Interviewer: The target is a DUF2946 domain-containing protein.

Target sequence: MDDLVRQAMAKWPNVPDCYGWLGLDARGNWWMRDDRAQAAGAFDSGLPGARGSLLKHEKLIDFIQRNYASDARGCWYFQNGPQRVFVELEATPWIWRLQAPAPAQAQAPAQAQAQAQDAPSAGPLPQVSVHAHTGTPAEWRSCLLDETGRLYLHTTLGLGLVHTQDMTVAADWVEAGRWQPEAVLAAELPARYGFVRSPADFART

Starting binder: SKAQELFNALEIIDKILKEPEKITPKDVERMEKGFDVASTLLSKYPFSSELRMFYMILMMEYLVYMFDQQ

Predicted starting complex, target first:
Amino acid sequence: MDDLVRQAMAKWPNVPDCYGWLGLDARGNWWMRDDRAQAAGAFDSGLPGARGSLLKHEKLIDFIQRNYASDARGCWYFQNGPQRVFVELEATPWIWRLQAPAPAQAQAPAQAQAQAQDAPSAGPLPQVSVHAHTGTPAEWRSCLLDETGRLYLHTTLGLGLVHTQDMTVAADWVEAGRWQPEAVLAAELPARYGFVRSPADFART
Amino acid sequence: SKAQELFNALEIIDKILKEPEKITPKDVERMEKGFDVASTLLSKYPFSSELRMFYMILMMEYLVYMFDQQ
């Protein structure tokens, strides 16, 4: 969280939370949802206008992403100074970007030989790099595949959906046996991994 | 007046969007006074979606600007 955000929280305390105005889609894009968009339907409904307006301003997106957190309820929010702006999630709190190691790094068997003498699990095999849509690096722990073919990684940051553009990299690793996905239903994931897709629905109750 | 402080903050946000290099420390001080007023109004009218949206946009632009100046 930015120091400026902490300073604003101290200066202007007790600002009410905001629900329904911000959405995060399955591609890691951010959406602003005014009253008209919210009235049109849920963020993930597919109804015309319900998505709202795509945020394109890079500095604004960076600010949101640096100040992205969750609460004890599993609701995710952007800390906008003293105001928490809760996020409507299409899928998961995190969207993963994957990068396969370069082909020259596949010769790292010489470097991995030295490491394999000390740590067999860190041996000659190159590693896929995982970063959140926020740019934060993450260490994968397990892999899940839902009924629609979406792939998820549970990481040190939590649960996230693998970005559709990176599914070729992901499929290669699954086929190589490096990831062994557990079959799941998408509807099971919020309760299992402790997150809320619609904090706005939660606030109504 | 409280209305004047809010109008001042709006004018400065518009200036940030159009001419960010011309923002002065005085402009920042006036904008922060606008947030004192806006925070008080949110206390009194916590269910106004217009006031929440207004506050959200102004605070976002203010903090993005302030971050760029570091």

All structures and binding changes here come from computation rather than experiment.

What does F35V+M66D do to the binder?

Designer: Predicted binding is weaker, so the starting design remains the baseline. In helix 2, V35 still meets target W12, but without an aromatic ring. In helix 3, D66 puts a carboxylate where methionine lay against target L4, and binder F67 loses touch with that leucine. Either replacement could erode hydrophobic packing.

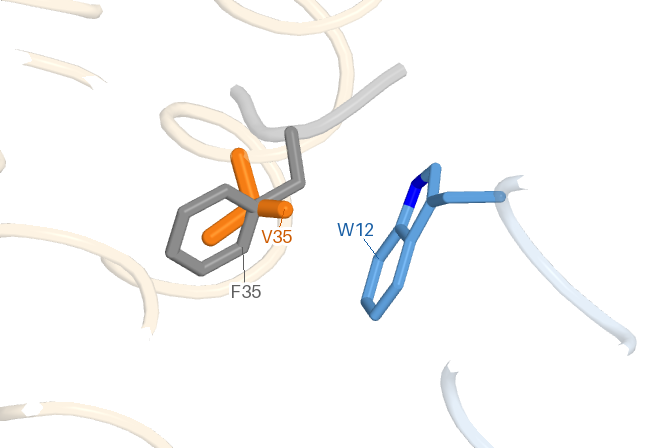
F35V beside target W12, with the old side chain gray, the new one orange and the target blue. Dashes in these pictures mark polar contacts in a single prediction; the discussion ignores those that don't recur across predictions.

Interviewer: What about M60F+D68P, both in helix 3?

Designer: Predicted binding is far weaker, and the complex cannot be modelled reliably. In the baseline, M60 nestles among target M32, L60, F63 and F78, while D68 forms a salt bridge with target K59. Proline removes that charge and tends to disrupt helices, and a rigid ring may fit less readily than methionine.

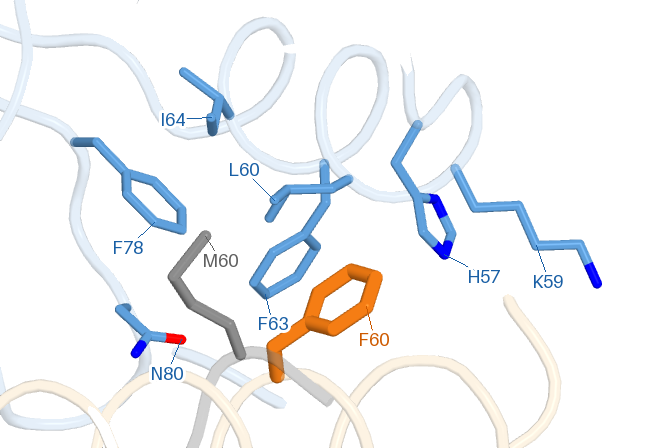
M60F with nearby target residues, including L60, F63 and F78.

Interviewer: How does R52Y+Y62H fare?

Designer: It makes predicted binding much weaker. In helix 3, R52 gives up a hydrogen bond to the backbone of target D17, and the tyrosine lies against target P16 and C18 instead. Farther along, H62 fails to keep Y62's contact with target W12. Extra ring bulk at 52 or lost aromatic packing at 62 could be responsible.

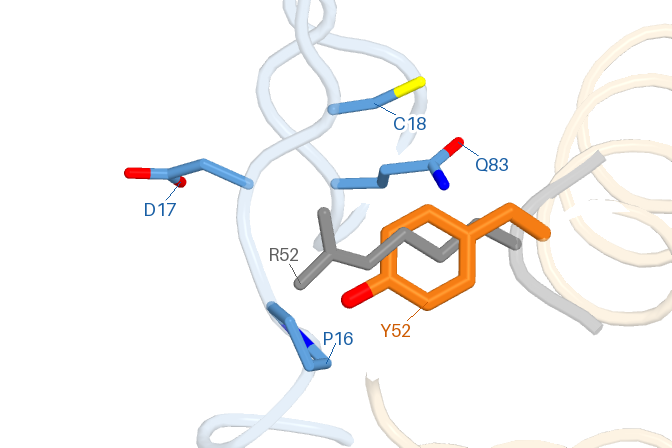
R52Y near target P16, D17, C18 and Q83.

Interviewer: And E32K+F67Y?

Designer: Predicted binding is about the same, and the baseline stays. In helix 2, K32 loses the glutamate's salt bridge to target K11 but rests against K11 and W12. Y67 keeps target D2 and R66 while leaving L4. Binder S43 gains a hydrogen bond to the backbone of target N14, which may offset the losses.

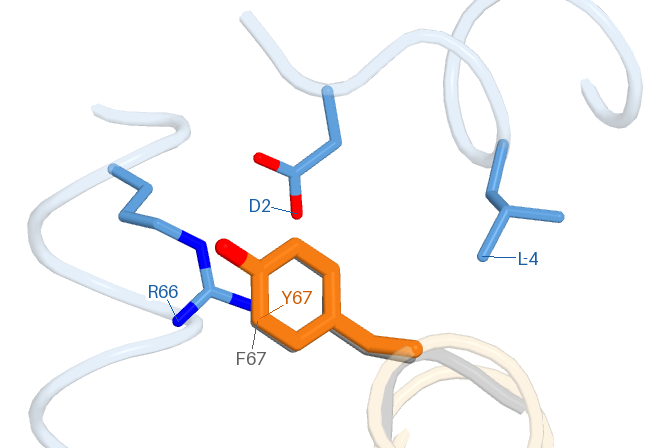
F67Y among target D2, L4 and R66.

Interviewer: What happens with Y55Q alone?

Designer: There is little change in predicted binding, so it is not kept. This helix 3 tyrosine covers target V15, P82 and Q83, whereas glutamine hydrogen-bonds to Q83. Binder F35 picks up V15 and P82, suggesting that a neighbouring ring can take over some of the packing.

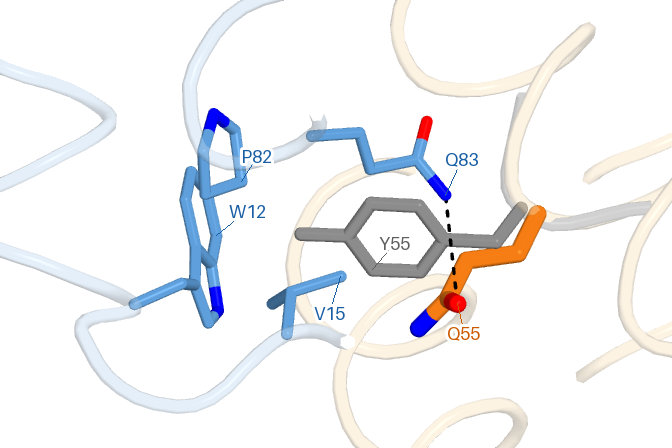
Y55Q with target W12, V15, P82 and Q83.

Interviewer: How does the L42D+Y62F design compare?

Designer: Its predicted binding is far weaker. D42 in helix 2 still meets target P16, but a charge probably suits that nonpolar ring less than leucine does. F62 has no lasting contact with target W12, and binder L63 and F67 both leave target L4. The two replacements' effects cannot be separated.

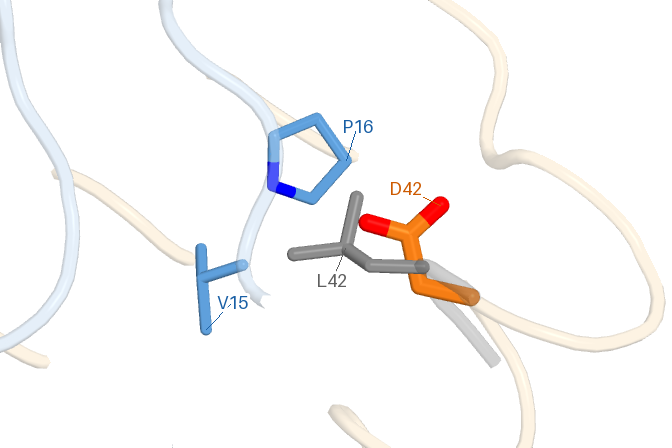
L42D beside target V15 and P16.

Interviewer: What comes of E32D+R52N?

Designer: Predicted binding is stronger, and this design becomes the baseline. The shorter D32 keeps the salt bridge to target K11 while leaving W12. N52 loses the hydrogen bond to target D17 and only grazes C18 and Q83. Elsewhere, binder S43 bonds to the backbone of target N14, M60 reaches target I64, and V64 meets target K59, although some packing on target W12 and L4 disappears. Shorter side chains may let the helices settle differently, but those gains also appear in designs that do not improve, so the contacts leave the result partly unexplained.

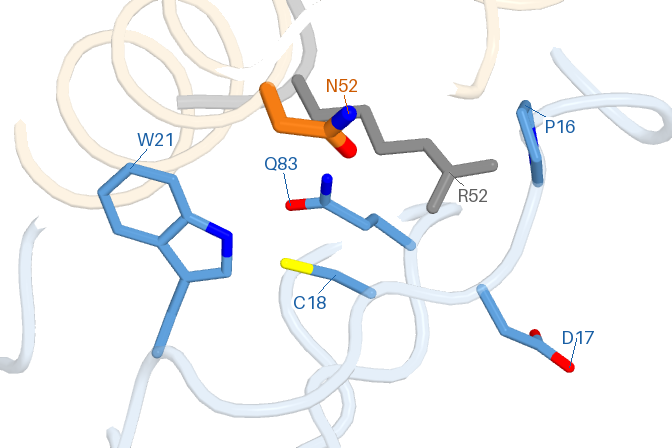
R52N with target P16, D17, C18, W21 and Q83.

Interviewer: On that baseline, what does L63F do?

Designer: Predicted binding becomes much weaker. The leucine in helix 3 touches target F63, and the new ring reaches target L4, V5, A8 and G81 as well. However, binder M60 loses target F63 and I64, and M66 loses target L4. The larger side chain seems to gain its contacts by displacing its neighbours.

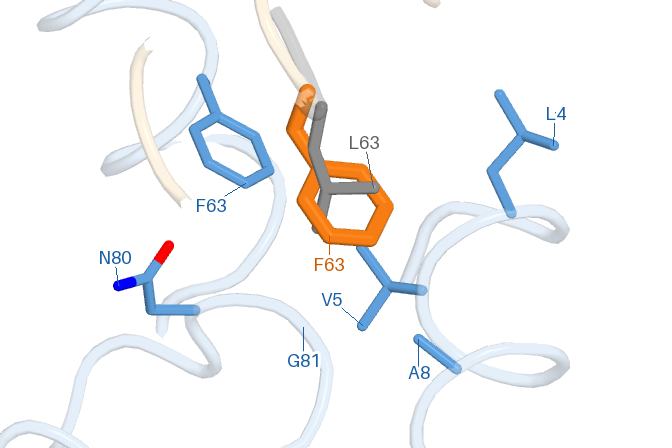
L63F amid target L4, V5, A8, F63, N80 and G81.

Interviewer: And F67A?

Designer: That gives weaker predicted binding. Near the end of helix 3, the phenyl ring rests against target D2 and R66, which alanine scarcely reaches. Binder M60 also loses target F63 and I64, so the ring may help seat this stretch of helix.

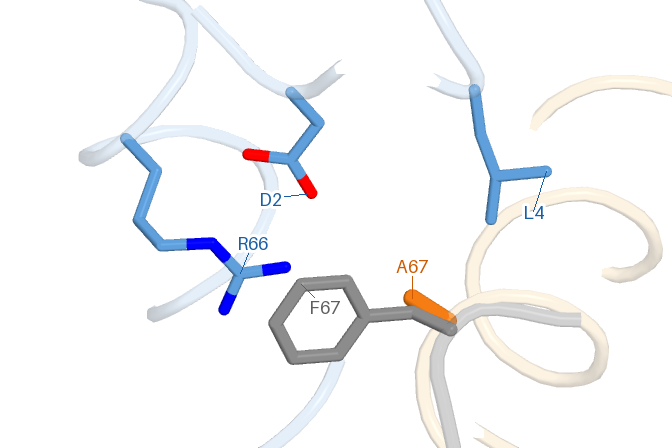
F67A near target D2, L4 and R66.

Interviewer: What is the result of N52Y+Y55S?

Designer: Predicted binding is far weaker. Y52 lies against target C18, which asparagine only brushes, while S55 gives up the tyrosine's packing across target V15, P82 and Q83. Since glutamine is tolerated at 55 in the starting design, serine may simply be too short. Tyrosine at 52 is also suspect, though it never appears alone.

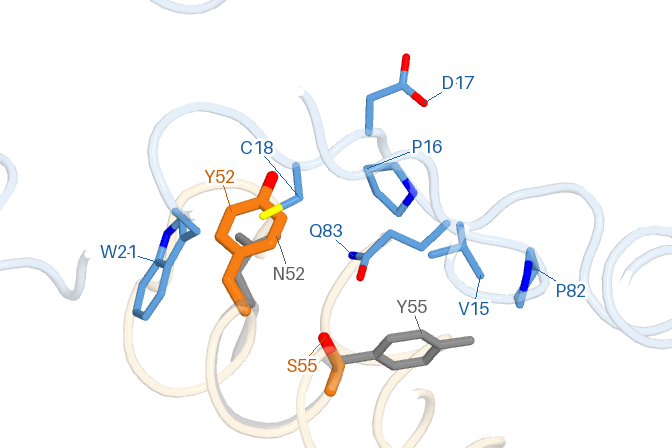
N52Y+Y55S with target residues including V15, C18, P82 and Q83.

Interviewer: How about M59D+M66V?

Designer: Much weaker binding is predicted, with no dependable model of the complex. Baseline M59, in the middle of helix 3, fits against target W12, N80 and P82, and M66 touches target L4. Burying aspartate at 59 would probably be costly, while valine at 66 is shorter and less suited to a helix.

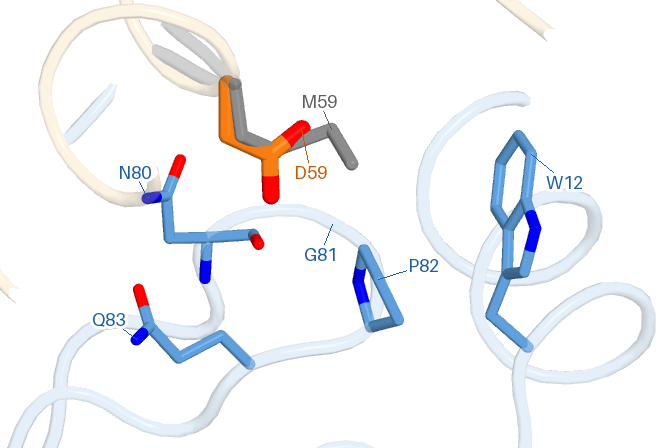
M59D with target W12 and N80 through Q83.

Interviewer: What does F35P+E61G give?

Designer: Far weaker predicted binding. P35 still touches target W12, and G61 loses only a faint contact with target L60, so their own contacts explain little. The backbone is a likelier cause: proline can distort helix 2, and glycine can loosen helix 3.

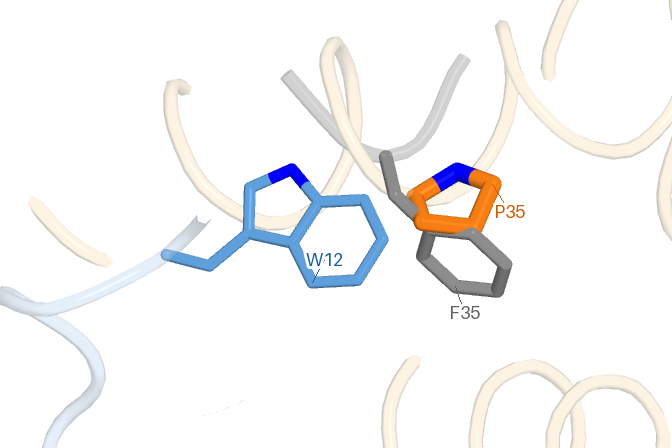
F35P beside target W12.

Interviewer: And M60I on its own?

Designer: Predicted binding is essentially unchanged, and the baseline keeps methionine. Isoleucine retains target L60, F63 and F78, but loses M32, I64 and the backbone hydrogen bond to N80. This hydrophobic patch apparently accepts another aliphatic side chain of similar size.

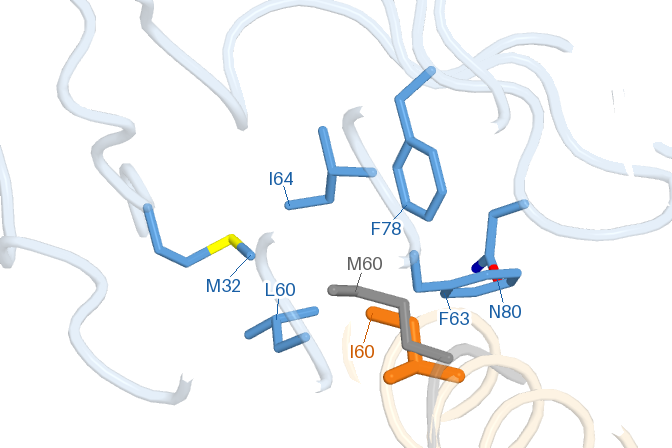
M60I among target M32, L60, F63, I64, F78 and N80.

Interviewer: Where does S39A+M60F come out?

Designer: Predicted binding is weaker. In helix 2, alanine keeps only a trace of serine's contact with target W12. F60 holds most of methionine's partners but loses target I64 and the backbone hydrogen bond to N80. Isoleucine loses those too without a penalty, so ring bulk or the loosened W12 contact is the more plausible cause.

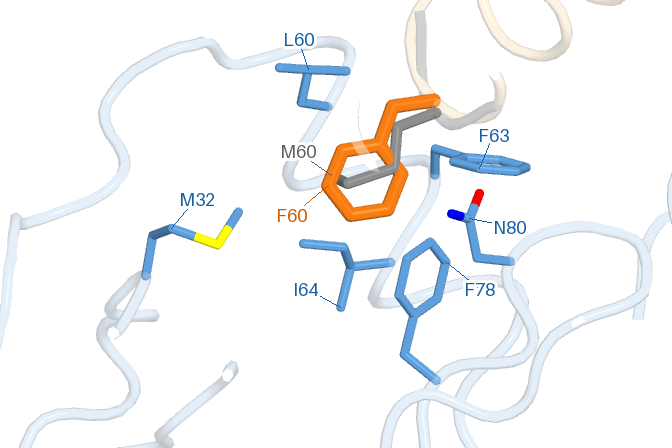
M60F surrounded by target M32, L60, F63, I64, F78 and N80.

Interviewer: What does M66R do?

Designer: It makes predicted binding stronger and joins the baseline. Like methionine, arginine lies against target L4, plausibly using its long carbon stem while its charged tip stays in water. Binder N52 now meets target W21, and S43 trades its hydrogen bond for packing on target N14. Against that, binder L42 leaves target P16, and E50 approaches the like charge of target D35. The gain belongs to this replacement, but no single contact clearly explains it.

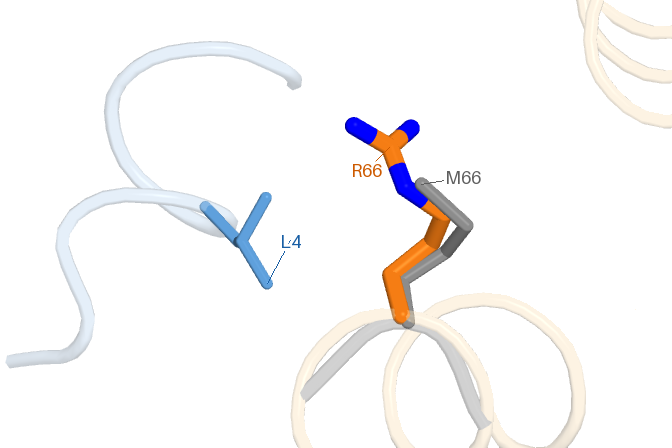
M66R beside target L4.

Interviewer: Which design is best overall?

Designer: The one carrying E32D+R52N+M66R. Its predicted binding is far stronger than the starting design's, and its interface is modelled with confidence.

Final binder: SKAQELFNALEIIDKILKEPEKITPKDVERMDKGFDVASTLLSKYPFSSELNMFYMILMMEYLVYRFDQQ

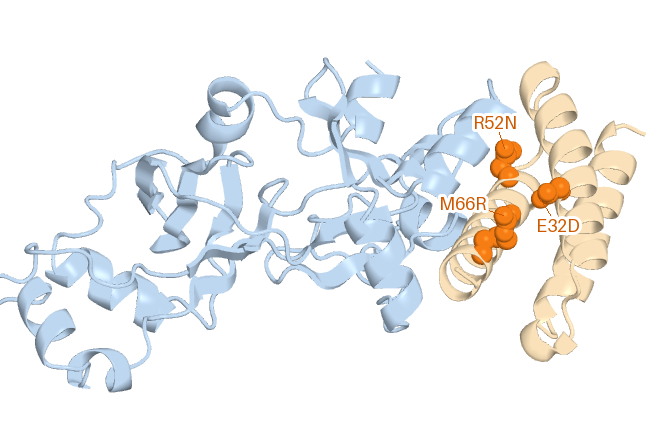
The whole final complex, with the target pale blue, the binder pale orange and the side chains of E32D+R52N+M66R as orange spheres.

Interviewer: What does this target want from a binder?

Designer: The predictions favor a largely hydrophobic face on helix 3. Binder M53 and M56 cover target W21, M59 spans target W12, N80 and P82, and M60, L63 and V64 gather around target F63. Position 60 accepts methionine or isoleucine, 63 prefers leucine to phenylalanine, and 67 does better with a ring than with alanine. Position 55 takes tyrosine or glutamine, and arginine suits 66 beside target L4.

Target W12 is the other focus, enclosed by binder F35, S39 and Y62, with a hydrogen bond from D36. Binder D32 and D68 pair with target K11 and K59, though the former salt bridge appears dispensable. The short D32 and N52 are favored together.

The predictions argue against crowding 63 or trimming 67. With less certainty, because these replacements come in pairs, they also disfavor aromatic rings at 52 and 60, replacing Y62, aspartate against nonpolar surfaces at 42, 59 or 66, and proline or glycine within the helices.